# Shaping a minibinder against an Immunity protein 52 domain

The surface covered by this binder combined a patch of β-strands rich in aromatic side chains with surrounding loops that carried hydrophobic, polar and charged groups. It belonged to an Immunity protein 52 domain-containing protein from Cystobacterineae. All structures and binding effects were computed, and none was measured.

Target sequence: MSETYYAGCYWLARSEPVEACAQRLASFIQQLGPLEPTWNRWHQAAANFEKARKRQIQPDEATLAKLMKSKAHRFMDRSSFWLWAGENEEETSGTHGFCGSASPHSPSVCVVTTGSRGSVGERLVTAPVLTEVMRAMALAWEPEVGIATSHAHLEQIKVDQFSSPGTFVGWVMYFADFRGPVPPLPAPVQVEHIPDRGTLITLTPEKFTVSNPAHVALAADVQARLQEAGLLKPLRPWGTGAPQSG

Starting minibinder, 91 residues: KPDIVVRAFIHKNSGNPSIEVMIYDLKTGDLTIFDDPFFNQSEEDVVLFLEEIKDYGKKEKDIEVRIFYNNGKEIDIEDAIDDLKEEAKKE

Predicted structure:
Amino acid sequence: MSETYYAGCYWLARSEPVEACAQRLASFIQQLGPLEPTWNRWHQAAANFEKARKRQIQPDEATLAKLMKSKAHRFMDRSSFWLWAGENEEETSGTHGFCGSASPHSPSVCVVTTGSRGSVGERLVTAPVLTEVMRAMALAWEPEVGIATSHAHLEQIKVDQFSSPGTFVGWVMYFADFRGPVPPLPAPVQVEHIPDRGTLITLTPEKFTVSNPAHVALAADVQARLQEAGLLKPLRPWGTGAPQSG
Amino acid sequence: KPDIVVRAFIHKNSGNPSIEVMIYDLKTGDLTIFDDPFFNQSEEDVVLFLEEIKDYGKKEKDIEVRIFYNNGKEIDIEDAIDDLKEEAKKE
Repeated sequence: MSETYYAGCYWLARSEPVEACAQRLASFIQQLGPLEPTWNRWHQAAANFEKARKRQIQPDEATLAKLMKSKAHRFMDRSSFWLWAGENEEETSGTHGFCGSASPHSPSVCVVTTGSRGSVGERLVTAPVLTEVMRAMALAWEPEVGIATSHAHLEQIKVDQFSSPGTFVGWVMYFADFRGPVPPLPAPVQVEHIPDRGTLITLTPEKFTVSNPAHVALAADVQARLQEAGLLKPLRPWGTGAPQSG
Repeated sequence: KPDIVVRAFIHKNSGNPSIEVMIYDLKTGDLTIFDDPFFNQSEEDVVLFLEEIKDYGKKEKDIEVRIFYNNGKEIDIEDAIDDLKEEAKKE
């Protein structure tokens, strides 16, 4: 109950107009709806939950484009969003991020925050739901990498060794095809290729937790294998990858 | 008098420092935030991102940029950049 979880996906220096970012977000939100009942009623963020729940928004492309064009949602050359879902403050979840920047110094990103308490947290923090969230991220955002794991896991693996997105492992992972082929991984790791996107990896069908030594050992084994295969590296500016051999 | 306040919080993680950005529209009350501990990939990228924020604040007349450390202490953006560059030399 004290271990908290998230999902994030990342890409770097892919300039996109607000309309394209809004289309991706609308597609993403639409894919989330079947996974969790509260993900069918969204609200704009505000200073607190009470104010946010008065700001319900229809997450269609036109509405999101209007939102993301607003002055508060433009930051330099990027468009931002912050949407909440949930019926009470303790069971809120949401998604936030930045899209569209050409900057090589900070990635574009989409994050899903899960509820850490109550029945919403119990429904969201499962291998099936987080795997499908990552699939939705891969399809909607076309990221370079994605990860869903616990914050406690990140603390255990000494973040200073794995400070950049794409340099560490987690419960659910995603690697775009141009990062390279995924090597053989041990049971019970599930590996699935998403056509025209990349590879989705789920360490275990059980709830990943730092309190389970077998989960921690599996993550370390997978870390070593992915590192040796060259998949664990910082993001690179979009479109600068080396051509595939042959 | 600004229309938009941008608050950037510098977090000292166990690895690279990172920046959380909060954007608040004073007229509408609209708020957005980016809070991901892996937002910047290196100390150099944090410094360069702060330089981009500085330039943005200079060019945008209705935008006020305010910089904080994660303990809430406000700091001038030039001083924050200098502090981060100085700390990079010690490592």

Each mutant was made from the current lead, the best design so far, and compared with it. Residues are the binder's unless assigned to the target.

## 1. S14H+D35H+D62Y

For this binder, S14H+D35H+D62Y was predicted to be binding-neutral. Among these loop residues, H14 gained a hydrogen bond to target E155, and H35 a backbone hydrogen bond to target H96. Y62 rested against target K71, replacing a salt bridge. Gains and losses may have cancelled, and the starting design remained the lead.

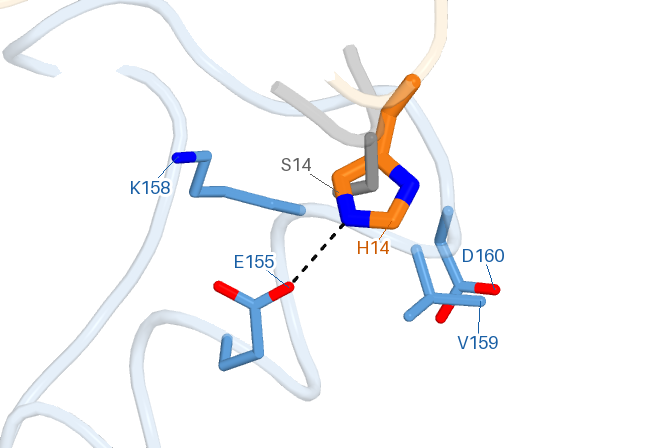
S14H, with the old side chain gray, the new one orange, and target E155, K158, V159 and D160 blue. The close-ups each come from a single predicted structure, whose polar contacts are dashed; the text counts only contacts that most of the models share.

## 2. D45N+Y56S

With D45N+Y56S, predicted binding appeared greatly diminished. In the first helix, D45 had hydrogen-bonded to target H105, while Y56 lay against target F75 and M76. The mutant could not be placed reliably. Losing aromatic cover over those hydrophobic residues was one plausible cause.

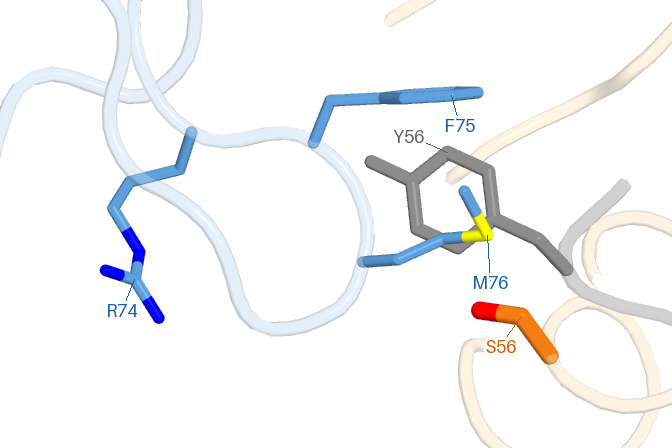
Y56S beside target R74, F75 and M76.

## 3. N16Y+E52Q

The binder with N16Y+E52Q was a far weaker predicted hit than the current lead. Loop residue N16 had only grazed target S163, whereas helical E52 touched target M76 and hydrogen-bonded to target S103. No dependable complex emerged, so either added bulk or lost charge could have been responsible.

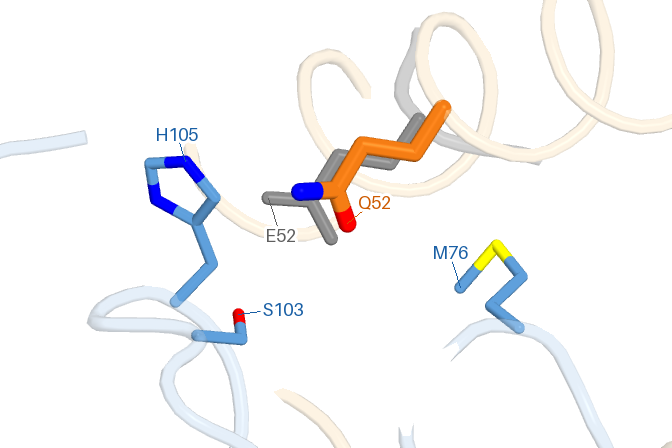
E52Q near target M76, S103 and H105.

## 4. D45G

By the model's reckoning, the D45G variant was as good a binder as the current lead, which stayed in place. Glycine gave up the hydrogen bond to target H105, but new backbone bonds elsewhere, to target R55 and H96, may have compensated. This tolerance cast suspicion on Y56S in mutant 2.

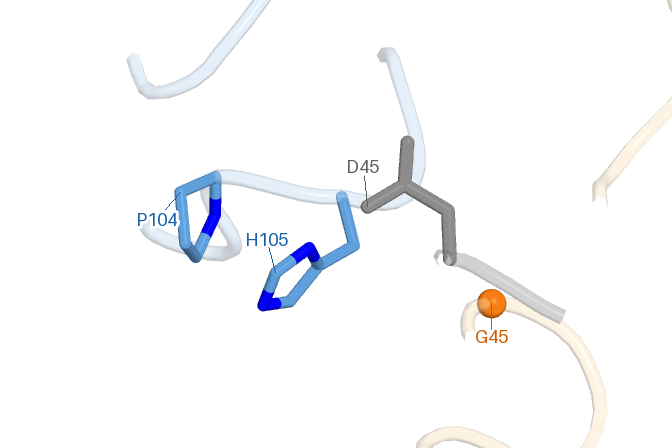
D45G next to target P104 and H105.

## 5. D3S+Q41R

Honestly, the D3S+Q41R mutant looked like a wash in the prediction. S3 lost the salt bridge to target K71, and R41 exchanged a hydrogen bond to the backbone of target L235 for one to target S106. Neither loop substitution was kept.

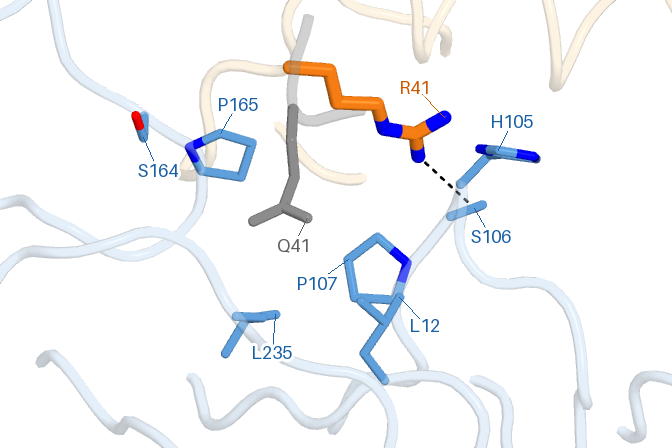
Q41R among target S106, S164 and L235.

## 6. D3I

D3I was predicted to hinder binding. Isoleucine could not preserve the salt bridge to target K71, and the binder shifted: I4 moved from target K71 to target F75, which V6 no longer touched. Since serine had been tolerated here alongside Q41R, the branched hydrophobic side chain seemed a likelier problem than lost charge alone.

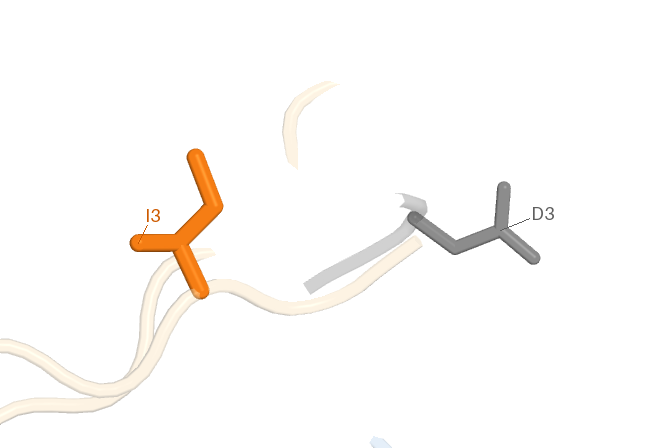
D3I, with the old binder laid onto the new pose and no target residue near enough to draw.

## 7. F39L

In the presence of F39L, modelled binding appeared unaffected, and the lead was unchanged. This loop position kept its contact with target F98 while trading target S106 for target P107 and V109. An aliphatic side chain apparently served as well as a ring.

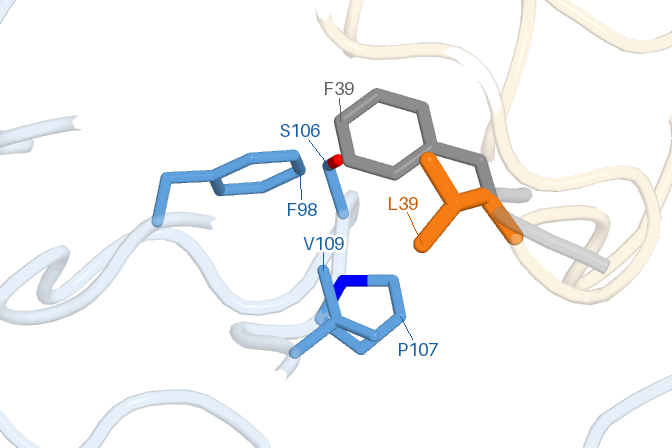
F39L facing target F98, S106, P107 and V109.

## 8. F38T+F49Y

F38T+F49Y gave a much weaker computed hit than the current lead. Loop residue F38 had nestled among target L154, S163, P165 and F168, and helical F49 against target M76 and S106. With no trustworthy placement of the mutant, the effects of a lost ring and an added hydroxyl could not be separated.

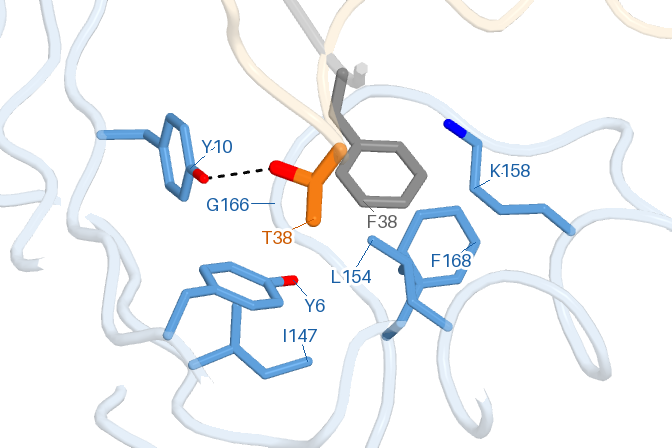
F38T amid target Y6, Y10, L154 and F168.

## 9. F38G+L48N

By the model's reckoning, the F38G+L48N variant was a stronger binder, and it became the current lead. G38 replaced the ring's packing with backbone hydrogen bonds to target Y10 and T167. Helical N48 touched target H105, as leucine had, and I33 gained contact with target H96. Glycine may have allowed a close approach unavailable to phenylalanine or threonine, although neither substitution was tested alone.

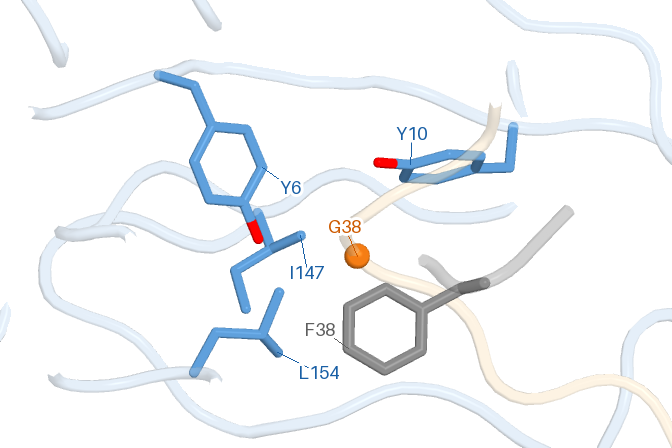
F38G near target Y6, Y10, I147 and L154, with the old binder laid onto the new pose.

## 10. N13Y

Frankly, the N13Y mutant looked like a large step backward in the calculation. Loop residue N13 had merely brushed target E155. Tyrosine leaned on target K158, while S42 lost contact with target P165. These modest changes did not explain so large a drop.

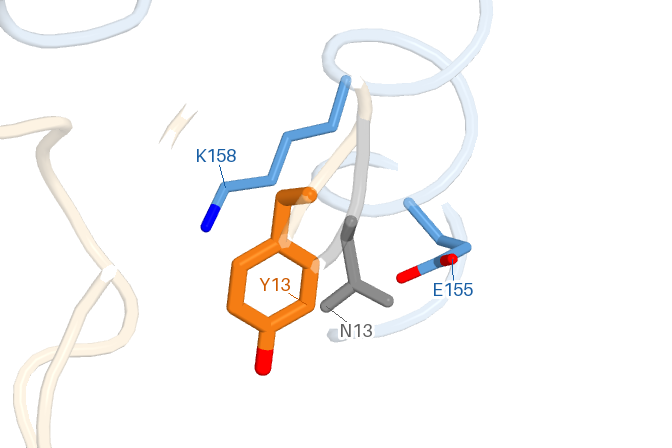
N13Y beside target E155 and K158.

## 11. A8V+V21I+N40S

For this binder, A8V+V21I+N40S was predicted to help binding, and all three were carried forward. V8, in the first strand, made no lasting target contact, and I21, in the second, still met target F75. Loop residue S40 gave up the hydrogen bonds that N40 had by then formed with target S164 and G166. The contacts left the gain unexplained, though better packing within the binder was possible.

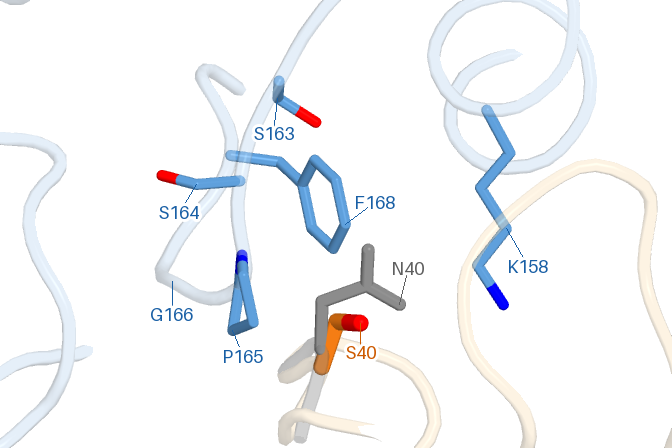
N40S near target S164, P165, G166 and F168.

## 12. D36S

In the presence of D36S, predicted binding appeared enhanced, making this the current lead. In the preceding lead, this loop aspartate had simply rested against target Y10. Serine hydrogen-bonded to that tyrosine, as did the backbone of neighbouring P37. A small, uncharged side chain probably let the loop settle more favorably on this largely hydrophobic patch.

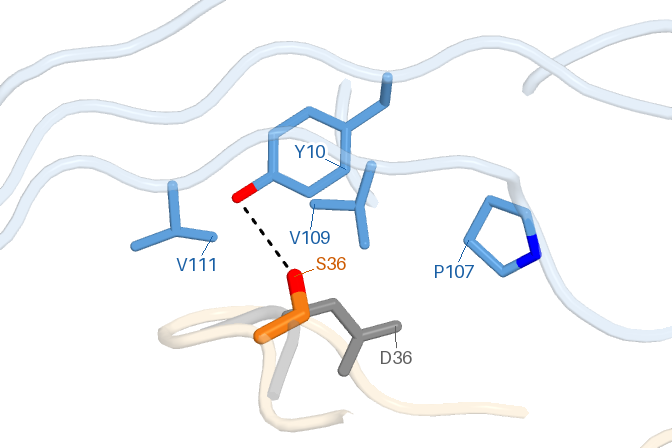
D36S with target Y10, P107, V109 and V111.

## 13. I23F

The binder with I23F was a far weaker predicted hit than the current lead. In the second strand, I23 had fitted against target A72 and F75. Phenylalanine kept the latter but left the former and reached target F98. The rigid ring may have crowded a site suited to isoleucine.

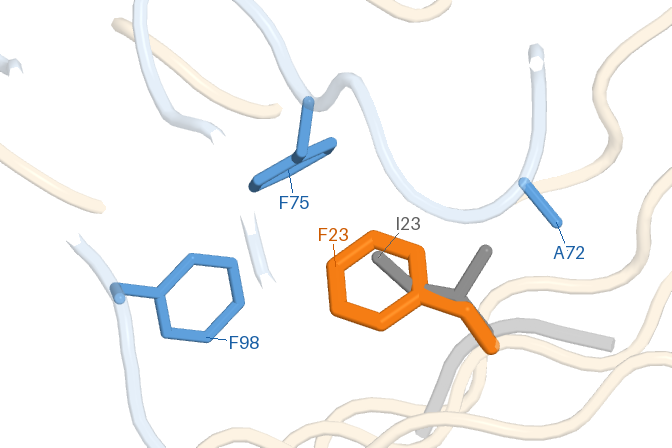
I23F against target A72, F75 and F98.

## 14. N16H+F34V

As modelled, the N16H+F34V variant was a weaker binder than the current lead. H16 retained the loop's contact with target F162. In the third strand, V34 touched target H96, G97 and F98 but lost phenylalanine's reach to target V109. Nearby, T32 lost its hydrogen bond to target S80, and L31 and I33 each lost some packing, suggesting a less well seated strand.

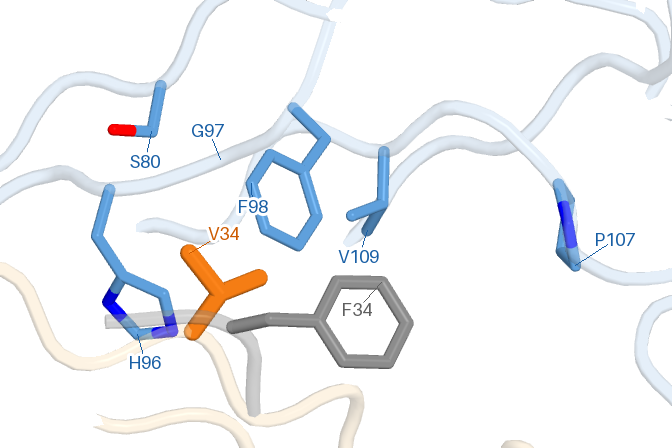
F34V near target H96, G97, F98 and V109.

## 15. N13Y+F34V

The N13Y+F34V mutant looked like a major step backward in the model. Y13 met target K158 and D160, while V34 only skimmed target H96 and G97, abandoning target F98 and V109. N13Y alone had been very costly in an earlier lead, so it probably contributed here.

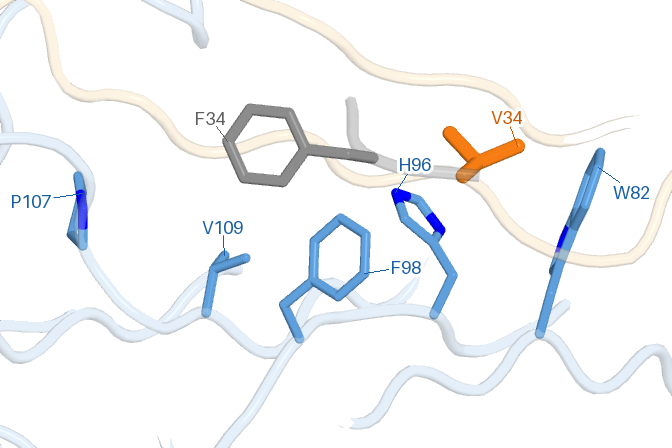
F34V with target W82, H96, F98 and V109.

## 16. G15N+F34V

G15N+F34V was predicted to hinder binding severely. N15 scarcely reached target D160, and the contacts of position 34 with target V109 and of T32 with target S80 disappeared. The drop exceeded that of mutant 14, perhaps because the loop at position 15 depended on glycine's conformational freedom.

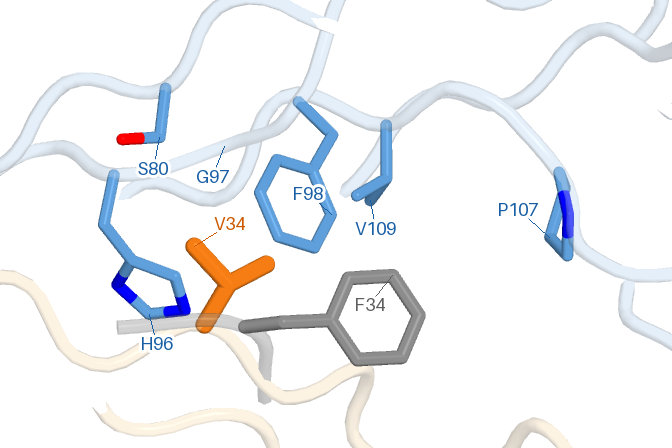
F34V beside target S80, H96, F98 and V109.

## 17. F34V+F39V

With F34V+F39V, computed binding appeared diminished. V39 kept target P107, left target P165 and picked up target Y10 and L235. V34 again fell short of target V109, and its strand lost contacts with target A46 and S80. The recurring pattern implicated F34V without isolating it.

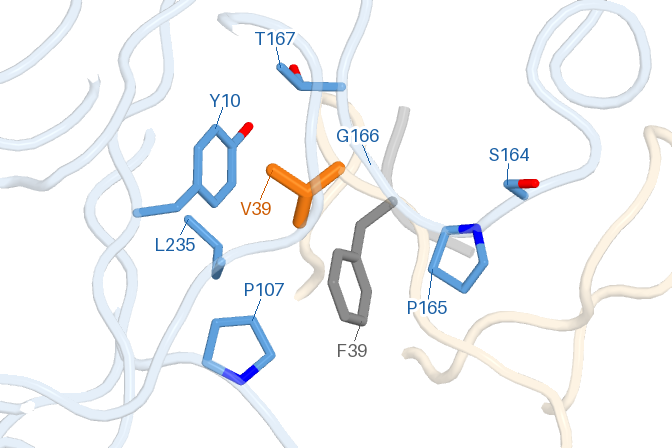
F39V among target Y10, P107, P165 and L235.

## 18. G15N+N16H+Q41I

The binder with G15N+N16H+Q41I was a much weaker predicted hit than the current lead. N15 gained a hydrogen bond to the backbone of target Q161, and H16 stayed on target F162. I41 lost glutamine's bond to the backbone of target H105. That loss or the removal of glycine could have outweighed the new bond.

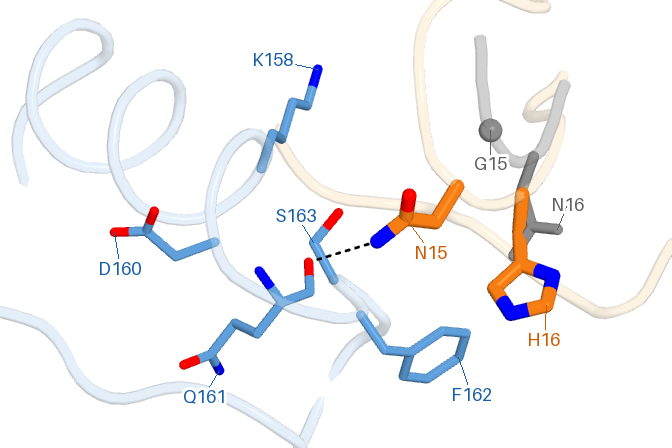
N16H and G15N near target D160, Q161 and F162.

## What this target wants from a binder

The best design was mutant 12, carrying A8V+V21I+D36S+F38G+N40S+L48N. It was predicted to bind far better than the start, with a confidently modelled interface.

Final sequence: KPDIVVRVFIHKNSGNPSIEIMIYDLKTGDLTIFDSPGFSQSEEDVVNFLEEIKDYGKKEKDIEVRIFYNNGKEIDIEDAIDDLKEEAKKE

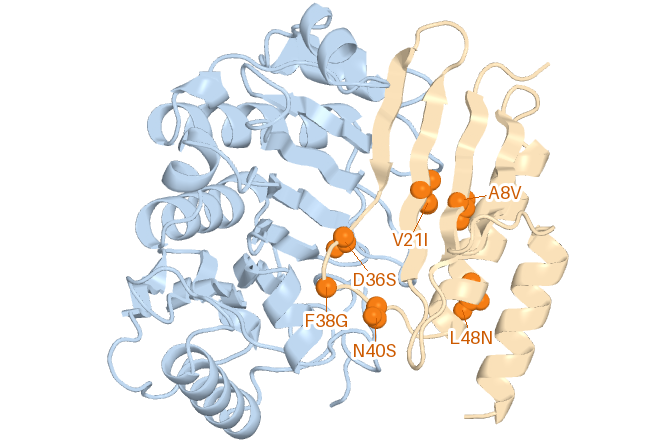
The whole final complex, with the target pale blue, the binder pale orange, and side chains differing from the start as orange spheres.

The predictions favored hydrophobic cover for target F75 and M76, supplied by aliphatic V6, I21, I23 and I53 and aromatic F49 and Y56. Along the third strand, they favored L31 and I33 on target W82, and a large ring at position 34 spanning target F98 and V109.

In the following loop, they favored small residues near target Y10: serine at 36 and, tested only with L48N, glycine at 38. Position 39 accepted phenylalanine or leucine. Acidic D30, E52 and D62 completed the modelled interface by pairing with target R55, R78 and K71, respectively.

The predictions argued directly against isoleucine at 3, tyrosine at 13 and phenylalanine at 23. Less certainly, because the evidence came from combined substitutions, they discouraged shrinking F34 or Y56 and replacing G15.